Researcher: The target is a GFA family protein from Burkholderiales: MRFAAEIDLAAPSLRCNCSFCLKVRCWASHVPPSAFRLLSGEADLSEYRFGAGRERHYFCRHCGVRPFGRGDSPRSGPFVGISVNCLDDASAAELARVPVTFVDGWHDVWDTPPQETRHL

The starting antibody Fv, numbered sequentially along each chain, is: VH: QVQLVESGGGSVQPGRSLRLSCEASGFDFKYFSMHWVRQPPGKGLEWVSSISSDGKNTAYADSVKGRFTISRDNARNSLYLQMNSLRLEDTAFYYCAKPGDYPYGIAEGLQYWGQGTLVTVSS VL: QSVLTQPPSASGTPGQRVTISCSGSSSDSDNYLIYWYQQLPGTAPKLLIYRNNKRQSGVPDRFSGSRSGTSASLAISGLRSEDEADYYCAAVDIRIRLSEVFGTGTKVTVL

Computed backbone of the complex, before any changes:
């Protein structure tokens, strides 16, 4: 499975404490849908719907990796959340420099970090 | 379109209090943090206070901490700044500001600003 | 609170390029994002540049932002008389997010 995305690695990435993200250890960078293109492997993706169907997460059924998800934010509309660790063109040094913000998806609070973040 | 309208400014003596209000429209207020920024006449911008979308987290500049209280009423789309123990250096235009609409775009800058309301503290 | 230092003034003639620096004292630049605001006389500030180098919608492409380490800059190419304004950088710590530090401000004069 391969995709292309126009992504700014200097923009803040997200780690979230909601029940799904806590368990899968989501680390995502969000782009508008127009900046994302699935190149191949669509038939190999499994979809999991979360948050009353507002978020859709895609897993490779052969290796279990979650390369991306799609959502529709009540604040700003549709987006694609790209798993930062799935960016094959990014070096380890580039990934280490990606800014990280923590969000409290458990309480639907996106403008301040949750009280505890060390496990995210 | 987003509109932010400040009110409650005026002239007061040092040690007195004022309460500023900001009425918001054109967006779903409860999903956004809200911010107060002030500007003394002829001087630069100074962040004053911010409040999270759910009202449970607040932050204050050191110069106002303990004297000012930010609050919001999401049912009324209203932001407030209670200003107690006012000092001469609190004289400024006070702006209400809202961040941009970007998805999970925390810290997207203050895209929308009100017109400002003038607070003058003088003897 | 951190301080973002800007030159108090900058000037140019129409058509010239003017550059405004913004420097902080923080050693942890990876956790801060830089914004630029324009304030025309008698008006509220206007967001020009967000997240270091992205132009806000409706901002002419002669405005550009850049960042290297703890330093940021705003460039105005093709300077026009309507660019005469005060310019502020600002920084937000993405880890805590509810506070913003404004720079000291730069008055741009078009000669």
């Amino acid at each position: 499975m391969r995709f292309a995305a126009e992504i700014d690695l200097a923009a803040p990435s997200l780690r979230c404490n909601c029940s799904f993200c806590l368990k899968v250890r989501c680390w995502a960078s969000h782009v508008p849908p127009s900046a994302f293109r699935l190149l191949s492997g669509e038939a190999d993706l499994s979809e999991y719907r979360f948050g009353a169907g507002r978020e859709r997460h895609y897993f490779c059924r052969h290796c279990g990796v979650r390369p991306f998800g799609r959502g529709d934010s009540p604040r700003s509309g549709p987006f694609v959340g790209i798993s930062v660790n799935c960016l094959d063109d990014a070096s380890a040094a580039e990934l280490a420099r990606v800014p990280v913000t923590f969000v409290d998806g458990w309480h639907d609070v996106w403008d301040t970090p949750p009280q505890e973040t060390r496990h995210l | 379109q987003v509109q932010l309208v400040e009110s409650g400014g005026g002239s007061v003596q040092p040690g007195r209090s004022l309460r500023l209000s900001c009425e918001a429209s054109g967006f779903d207020f409860k999903y956004f943090s809200m911010h107060w920024v002030r500007q003394p006449p002829g001087k630069g911008l100074e962040w004053v206070s911010s409040i999270s979308s759910d009202g449970k987290n607040t932050a204050y500049a050191d110069s106002v901490k303990g004297r000012f209280t930010i609050s919001r009423d999401n049912a009324r789309n209203s932001l407030y700044l209670q200003m107690n123990s006012l000092r001469l250096e609190d004289t400024a235009f006070y702006y209400c500001a809202k961040p941009g609409d970007y998805p999970y775009g925390i810290a997207e800058g203050l895209q929308y600003w009100g017109q400002g309301t003038l607070v003058t503290v003088s003897s | 609170q951190s301080v973002l230092t800007q030159p108090p003034s900058a000037s140019g003639t129409p058509g010239q390029r003017v550059t405004i620096s913004c420097s902080g004292s923080s050693s942890d630049s990876d956790n801060y994002l830089i914004y630029w605001y324009q304030q025309l006389p008698g008006t509220a500030p206007k967001l020009l540049i967000y997240r270091n180098n992205k132009r806000q919608s409706g901002v002419p492409d002669r405005f550009s932002g850049s960042r290297s380490g703890t330093s940021a800059s705003l460039a105005i190419s093709g300077l026009r008389s309507e660019d005469e304004a005060d310019y502020y950088c600002a920084a937000v710590d993405i880890r805590i997010r509810l506070s913003e530090v404004f720079g000291t401000g730069t008055k741009v004069t078009v000669l």

Where does it sit?

Modeller: Every structure and binding outcome here is computed, not measured. The heavy loops meet target L14, H30, the P74 to S76 stretch and the loop around D111. The light loops face target P12, P99, F102 and T112.

Researcher: What is the verdict on N to Y at heavy 57, D to G at light 30 and I to L at light 96?

Modeller: Much weaker predicted binding. Heavy N57 hydrogen-bonds to target T112, light D30 forms a salt bridge with target R97, and light I96 is peripheral. Tyrosine may crowd T112, but the variant has no reliable placement to check.

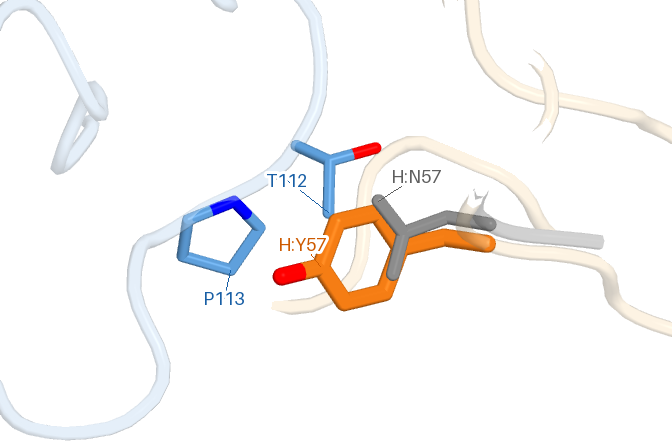
N to Y at heavy 57 beside target T112 and P113, with old side chains gray, new ones orange and target residues blue. These views use one predicted model apiece and draw its polar contacts as dashes; the text follows the consensus of the predictions, so the two can differ.

Researcher: Does binding fall with Y to N at heavy 31, R to S at light 97 and L to T at light 98?

Modeller: Yes, sharply, in the prediction. Heavy Y31 lies against target P74 and R75, light R97 hydrogen-bonds to the backbone of target F102 and T112, and light L98 covers T112. The shorter replacements probably lack the reach, though their placement is uncertain.

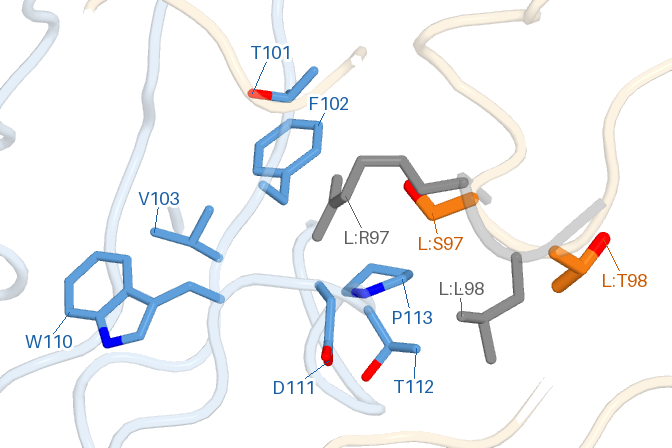
R to S at light 97 and L to T at light 98, overlaid on the earlier pose near target F102 and T112.

Researcher: Is D to N at heavy 54, I to L at heavy 106 and I to T at light 96 an improvement?

Modeller: No, a predicted regression. Heavy I106 rests against target T101, while the other two sit at the margins. Leucine branches differently and may fit less well, but no dependable pose emerges.

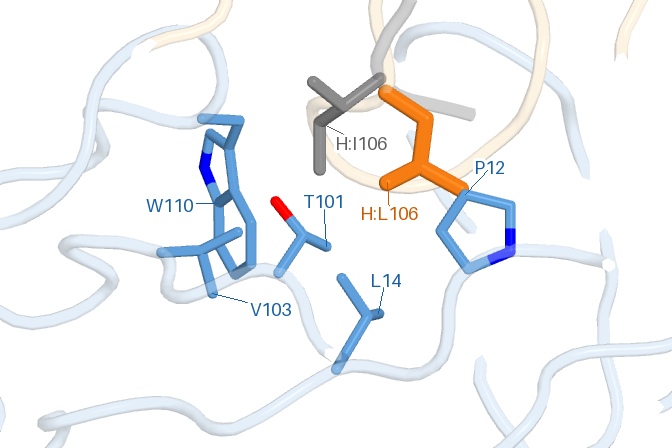
I to L at heavy 106 near target L14, T101 and W110.

Researcher: How do D to N at heavy 101 and Y to G at heavy 102 fare?

Modeller: Favorably: predicted binding strengthens, making this the best design so far. Both old residues only graze the target. Heavy G102 now forms a backbone-to-backbone hydrogen bond with target R75, perhaps because glycine lets the loop approach closely. Heavy P103 shifts from target S76 to W110, heavy D54 gains target V109 and heavy Y104 gains target P12, although heavy N57 loses its hydrogen bond.

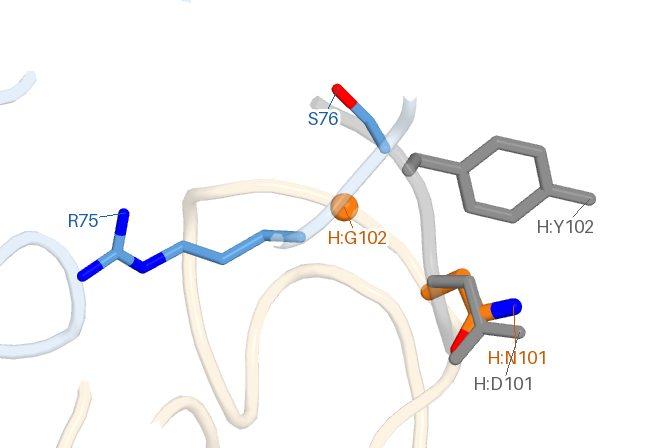
D to N at heavy 101 and Y to G at heavy 102 beside target R75 and S76.

Researcher: Does binding drop with N to Q at heavy 101, D to A at light 30 and R to L at light 95?

Modeller: No, it is predicted to stay about level, so these are not kept. The longer glutamine hydrogen-bonds to the backbone of target R75, and the leucine settles against target F102. Alanine gives up the salt bridge to target R97, so gains and losses may cancel.

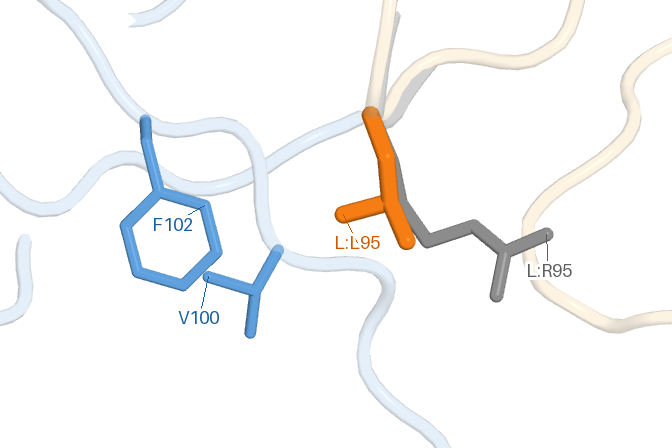
R to L at light 95 near target V100 and F102.

Researcher: Is there a gain from G to A at heavy 102, R to K at light 95 and R to N at light 97?

Modeller: No, a large predicted regression, with no trustworthy pose. Light R95 is marginal, but alanine may disturb heavy G102's close approach to target R75. Asparagine at light 97 probably cannot bridge the backbones of target F102 and W110 as arginine does.

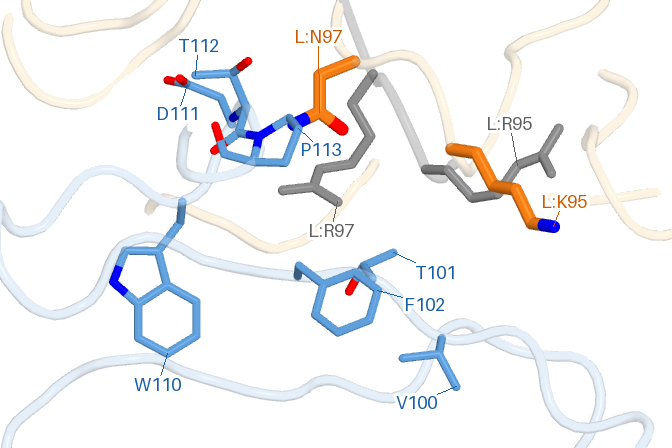
R to K at light 95 and R to N at light 97, overlaid on the earlier pose near target F102 and W110.

Researcher: What about N back to D at heavy 101, with I to T at light 96?

Modeller: Unfavorable: weaker predicted binding. Both positions stay peripheral. Heavy N57 regains its hydrogen bond, but the heavy G102 backbone bond and light D30 salt bridge disappear, suggesting an indirect effect on the loops.

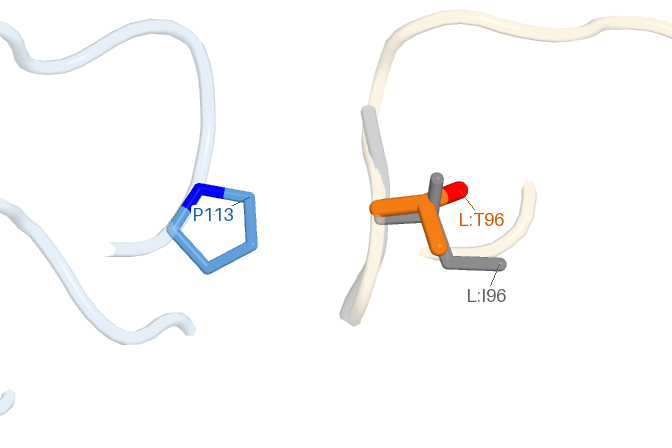
I to T at light 96 beside target P113.

Researcher: Does binding go down with F to P at heavy 32, N to I at heavy 101 and I to R at light 94?

Modeller: Yes, modelled binding falls steeply, and the placement is unreliable. Heavy N101 makes little contact, but heavy F32 supports target R75, and light I94 nestles among target P12, P99 and T101. Proline may distort its loop, and arginine may suit that largely nonpolar patch poorly.

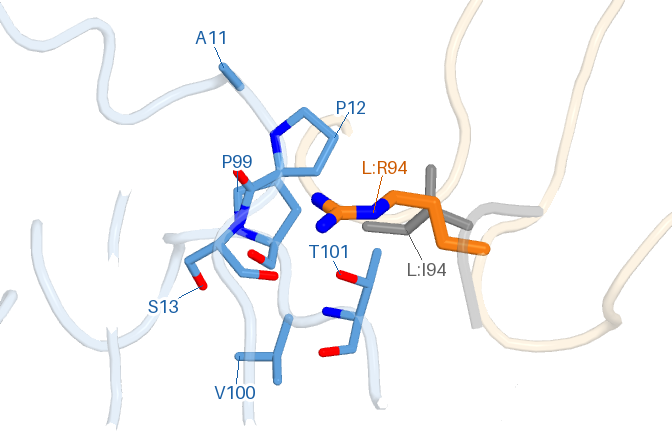
I to R at light 94, overlaid on the earlier pose near target P12, P99 and T101.

Researcher: Do Y to M at heavy 31, P to M at heavy 103 and R to H at light 97 improve things?

Modeller: No, they are predicted to be far worse, without a credible pose. The replacements remove rings lying against target P74, R75 and W110. Histidine also lacks arginine's reach toward the target backbone, though no single cause can be isolated.

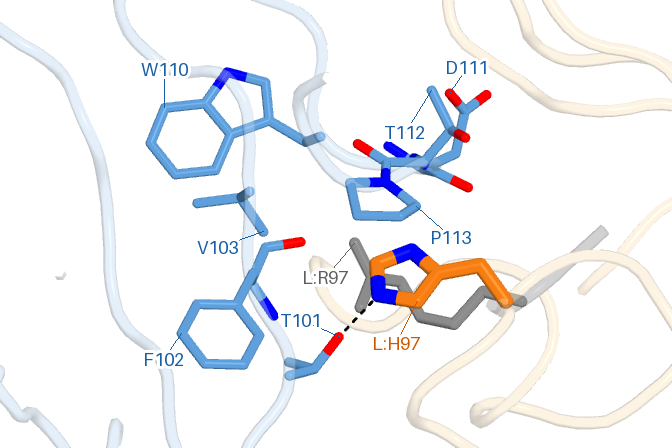
R to H at light 97 near target F102, W110 and T112.

Researcher: What is the verdict on S to P at heavy 33, D to A at heavy 54 and N to D at heavy 101?

Modeller: Much weaker expected binding, with the placement in doubt. Heavy S33 hydrogen-bonds through its backbone to target D111, and proline has no amide hydrogen to donate. Alanine also offers target V109 less surface, while heavy N101 only skims target R75.

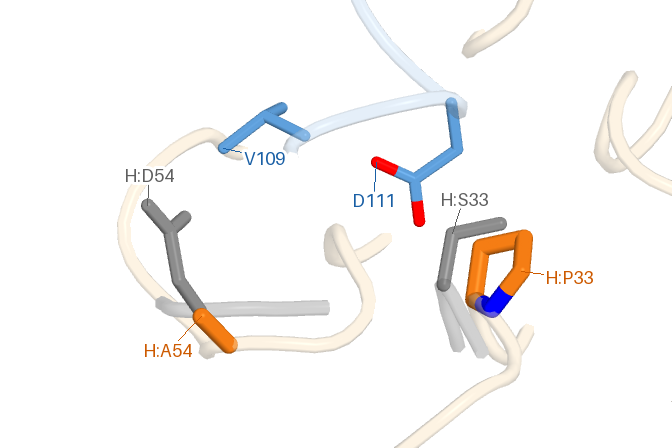
S to P at heavy 33 and D to A at heavy 54 near target V109 and D111.

Researcher: Does binding decline with S to N at heavy 52, N to T at heavy 57 and P to I at heavy 103?

Modeller: No, predicted binding rises, and this becomes the best design so far. Asparagine at heavy 52 hydrogen-bonds to target T112, which serine only brushes, and threonine keeps the neighboring contact. Isoleucine extends proline's contact with target W110 to H30 and R75, plausibly filling that space better. The credit belongs to the group.

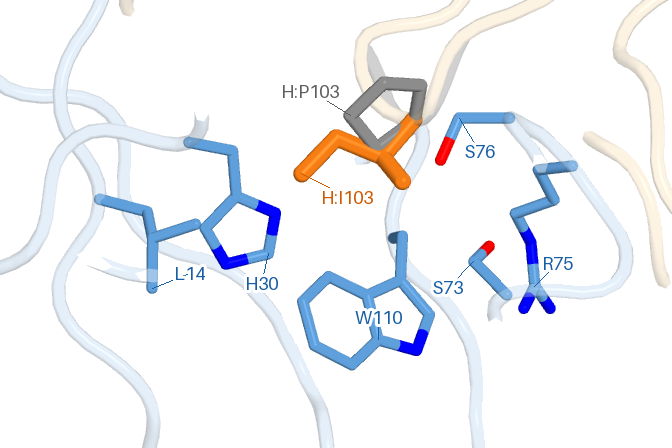
P to I at heavy 103 among target H30, R75 and W110.

Researcher: Is Y to R at heavy 104 with R to S at light 97 an improvement?

Modeller: No, a predicted regression. The new arginine hydrogen-bonds to the backbone of target P12 and H30 but loses tyrosine's packing against P12, L14 and T101. Serine keeps the backbone bond to target D111, dropping those to F102 and W110. Heavy G102 loses its bond too, and a new salt bridge from light R51 to target D8 apparently cannot compensate.

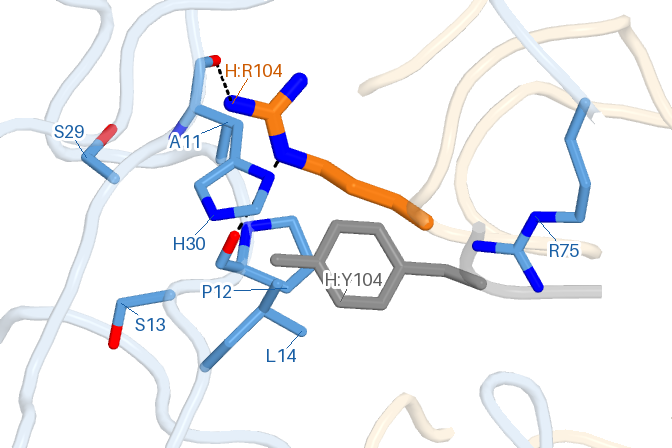
Y to R at heavy 104 near target P12, L14 and H30.

Researcher: How do Y to T at heavy 31 and I to L at heavy 103 come out?

Modeller: Unfavorably, with much weaker predicted binding. Threonine loses target P74 but adds a backbone bond to R75, and leucine keeps isoleucine's partners. Heavy Y104 and light I94 lose contacts with target P12, as does heavy D54 with target V109. These shifts do not fully explain so large a fall.

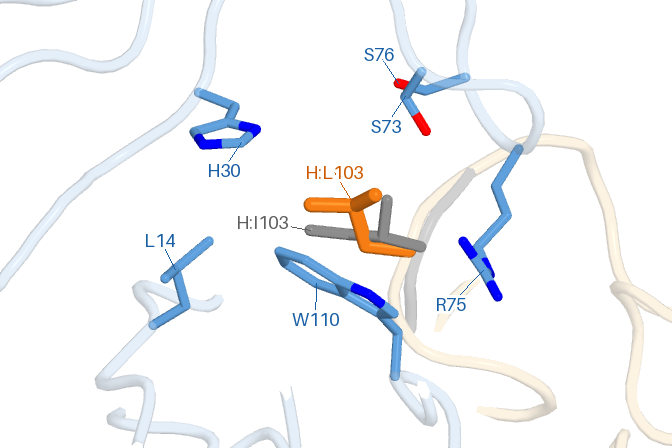
I to L at heavy 103 among target H30, R75 and W110.

Researcher: Does binding fall with D to G at light 30, L to F at light 33 and I to T at light 94?

Modeller: No, it rises in the prediction, giving a new best design so far. Phenylalanine takes over leucine's contact with target P12, and aromatic rings often stack well against proline. Light R97 gains a bond to the backbone of target T112. Yet glycine forfeits the salt bridge and threonine contacts less than isoleucine, so the explanation is only partial.

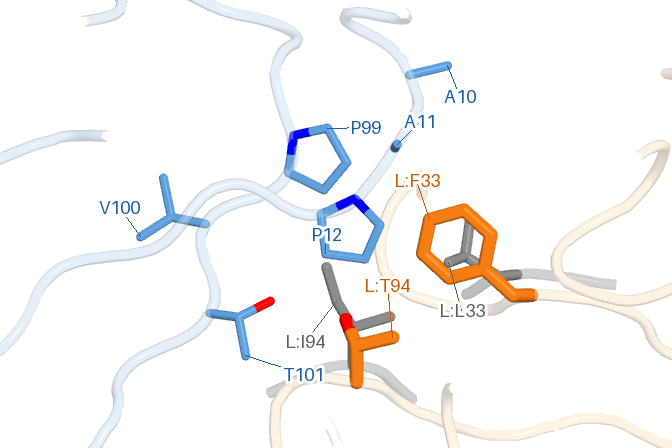
L to F at light 33 and I to T at light 94 near target P12, P99 and T101.

Researcher: Is D to T at heavy 54, N to P at heavy 101 and I to T at heavy 103 an improvement?

Modeller: No, a large predicted regression. The threonines only graze target V109 and R75, and heavy 103 loses target W110. Proline stays peripheral but may constrain the loop, as the heavy G102 backbone bond disappears.

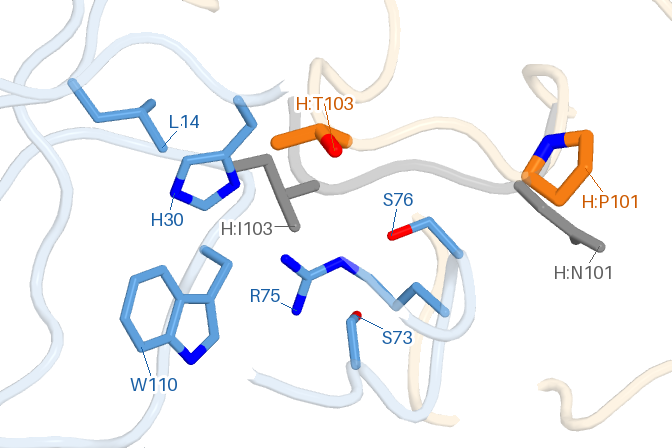
N to P at heavy 101 and I to T at heavy 103 near target R75, S76 and W110.

Researcher: Which design is best overall?

Modeller: The one carrying heavy N52, T57, N101, G102 and I103 with light G30, F33 and T94. Its modelled interface is confident, and its predicted binding far exceeds the start's: VH: QVQLVESGGGSVQPGRSLRLSCEASGFDFKYFSMHWVRQPPGKGLEWVSSINSDGKTTAYADSVKGRFTISRDNARNSLYLQMNSLRLEDTAFYYCAKPGNGIYGIAEGLQYWGQGTLVTVSS VL: QSVLTQPPSASGTPGQRVTISCSGSSSDSGNYFIYWYQQLPGTAPKLLIYRNNKRQSGVPDRFSGSRSGTSASLAISGLRSEDEADYYCAAVDTRIRLSEVFGTGTKVTVL

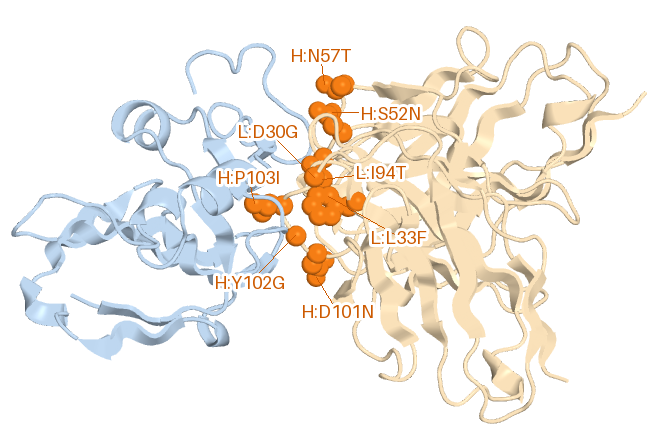
The final complex, target pale blue and binder pale orange, with changed side chains as orange spheres.

Researcher: What does this target want from a binder?

Modeller: The predictions favor aromatics at heavy 31 and 32 against target P74 and R75, glycine at heavy 102 beside the R75 backbone, and isoleucine at heavy 103 against R75 and W110. Around target P12, they favor tyrosine at heavy 104 and phenylalanine at light 33. Target D111 and T112 suit small polar residues at heavy 33, 52 and 53, with a long arginine at light 97 reaching the target backbone.

They disfavor shortening light R97, removing the rings at heavy 31 or 104, and introducing proline at heavy 32, 33 or 101, while the light D30 salt bridge appears dispensable. Because the replacements come in groups, each single-position preference remains an inference.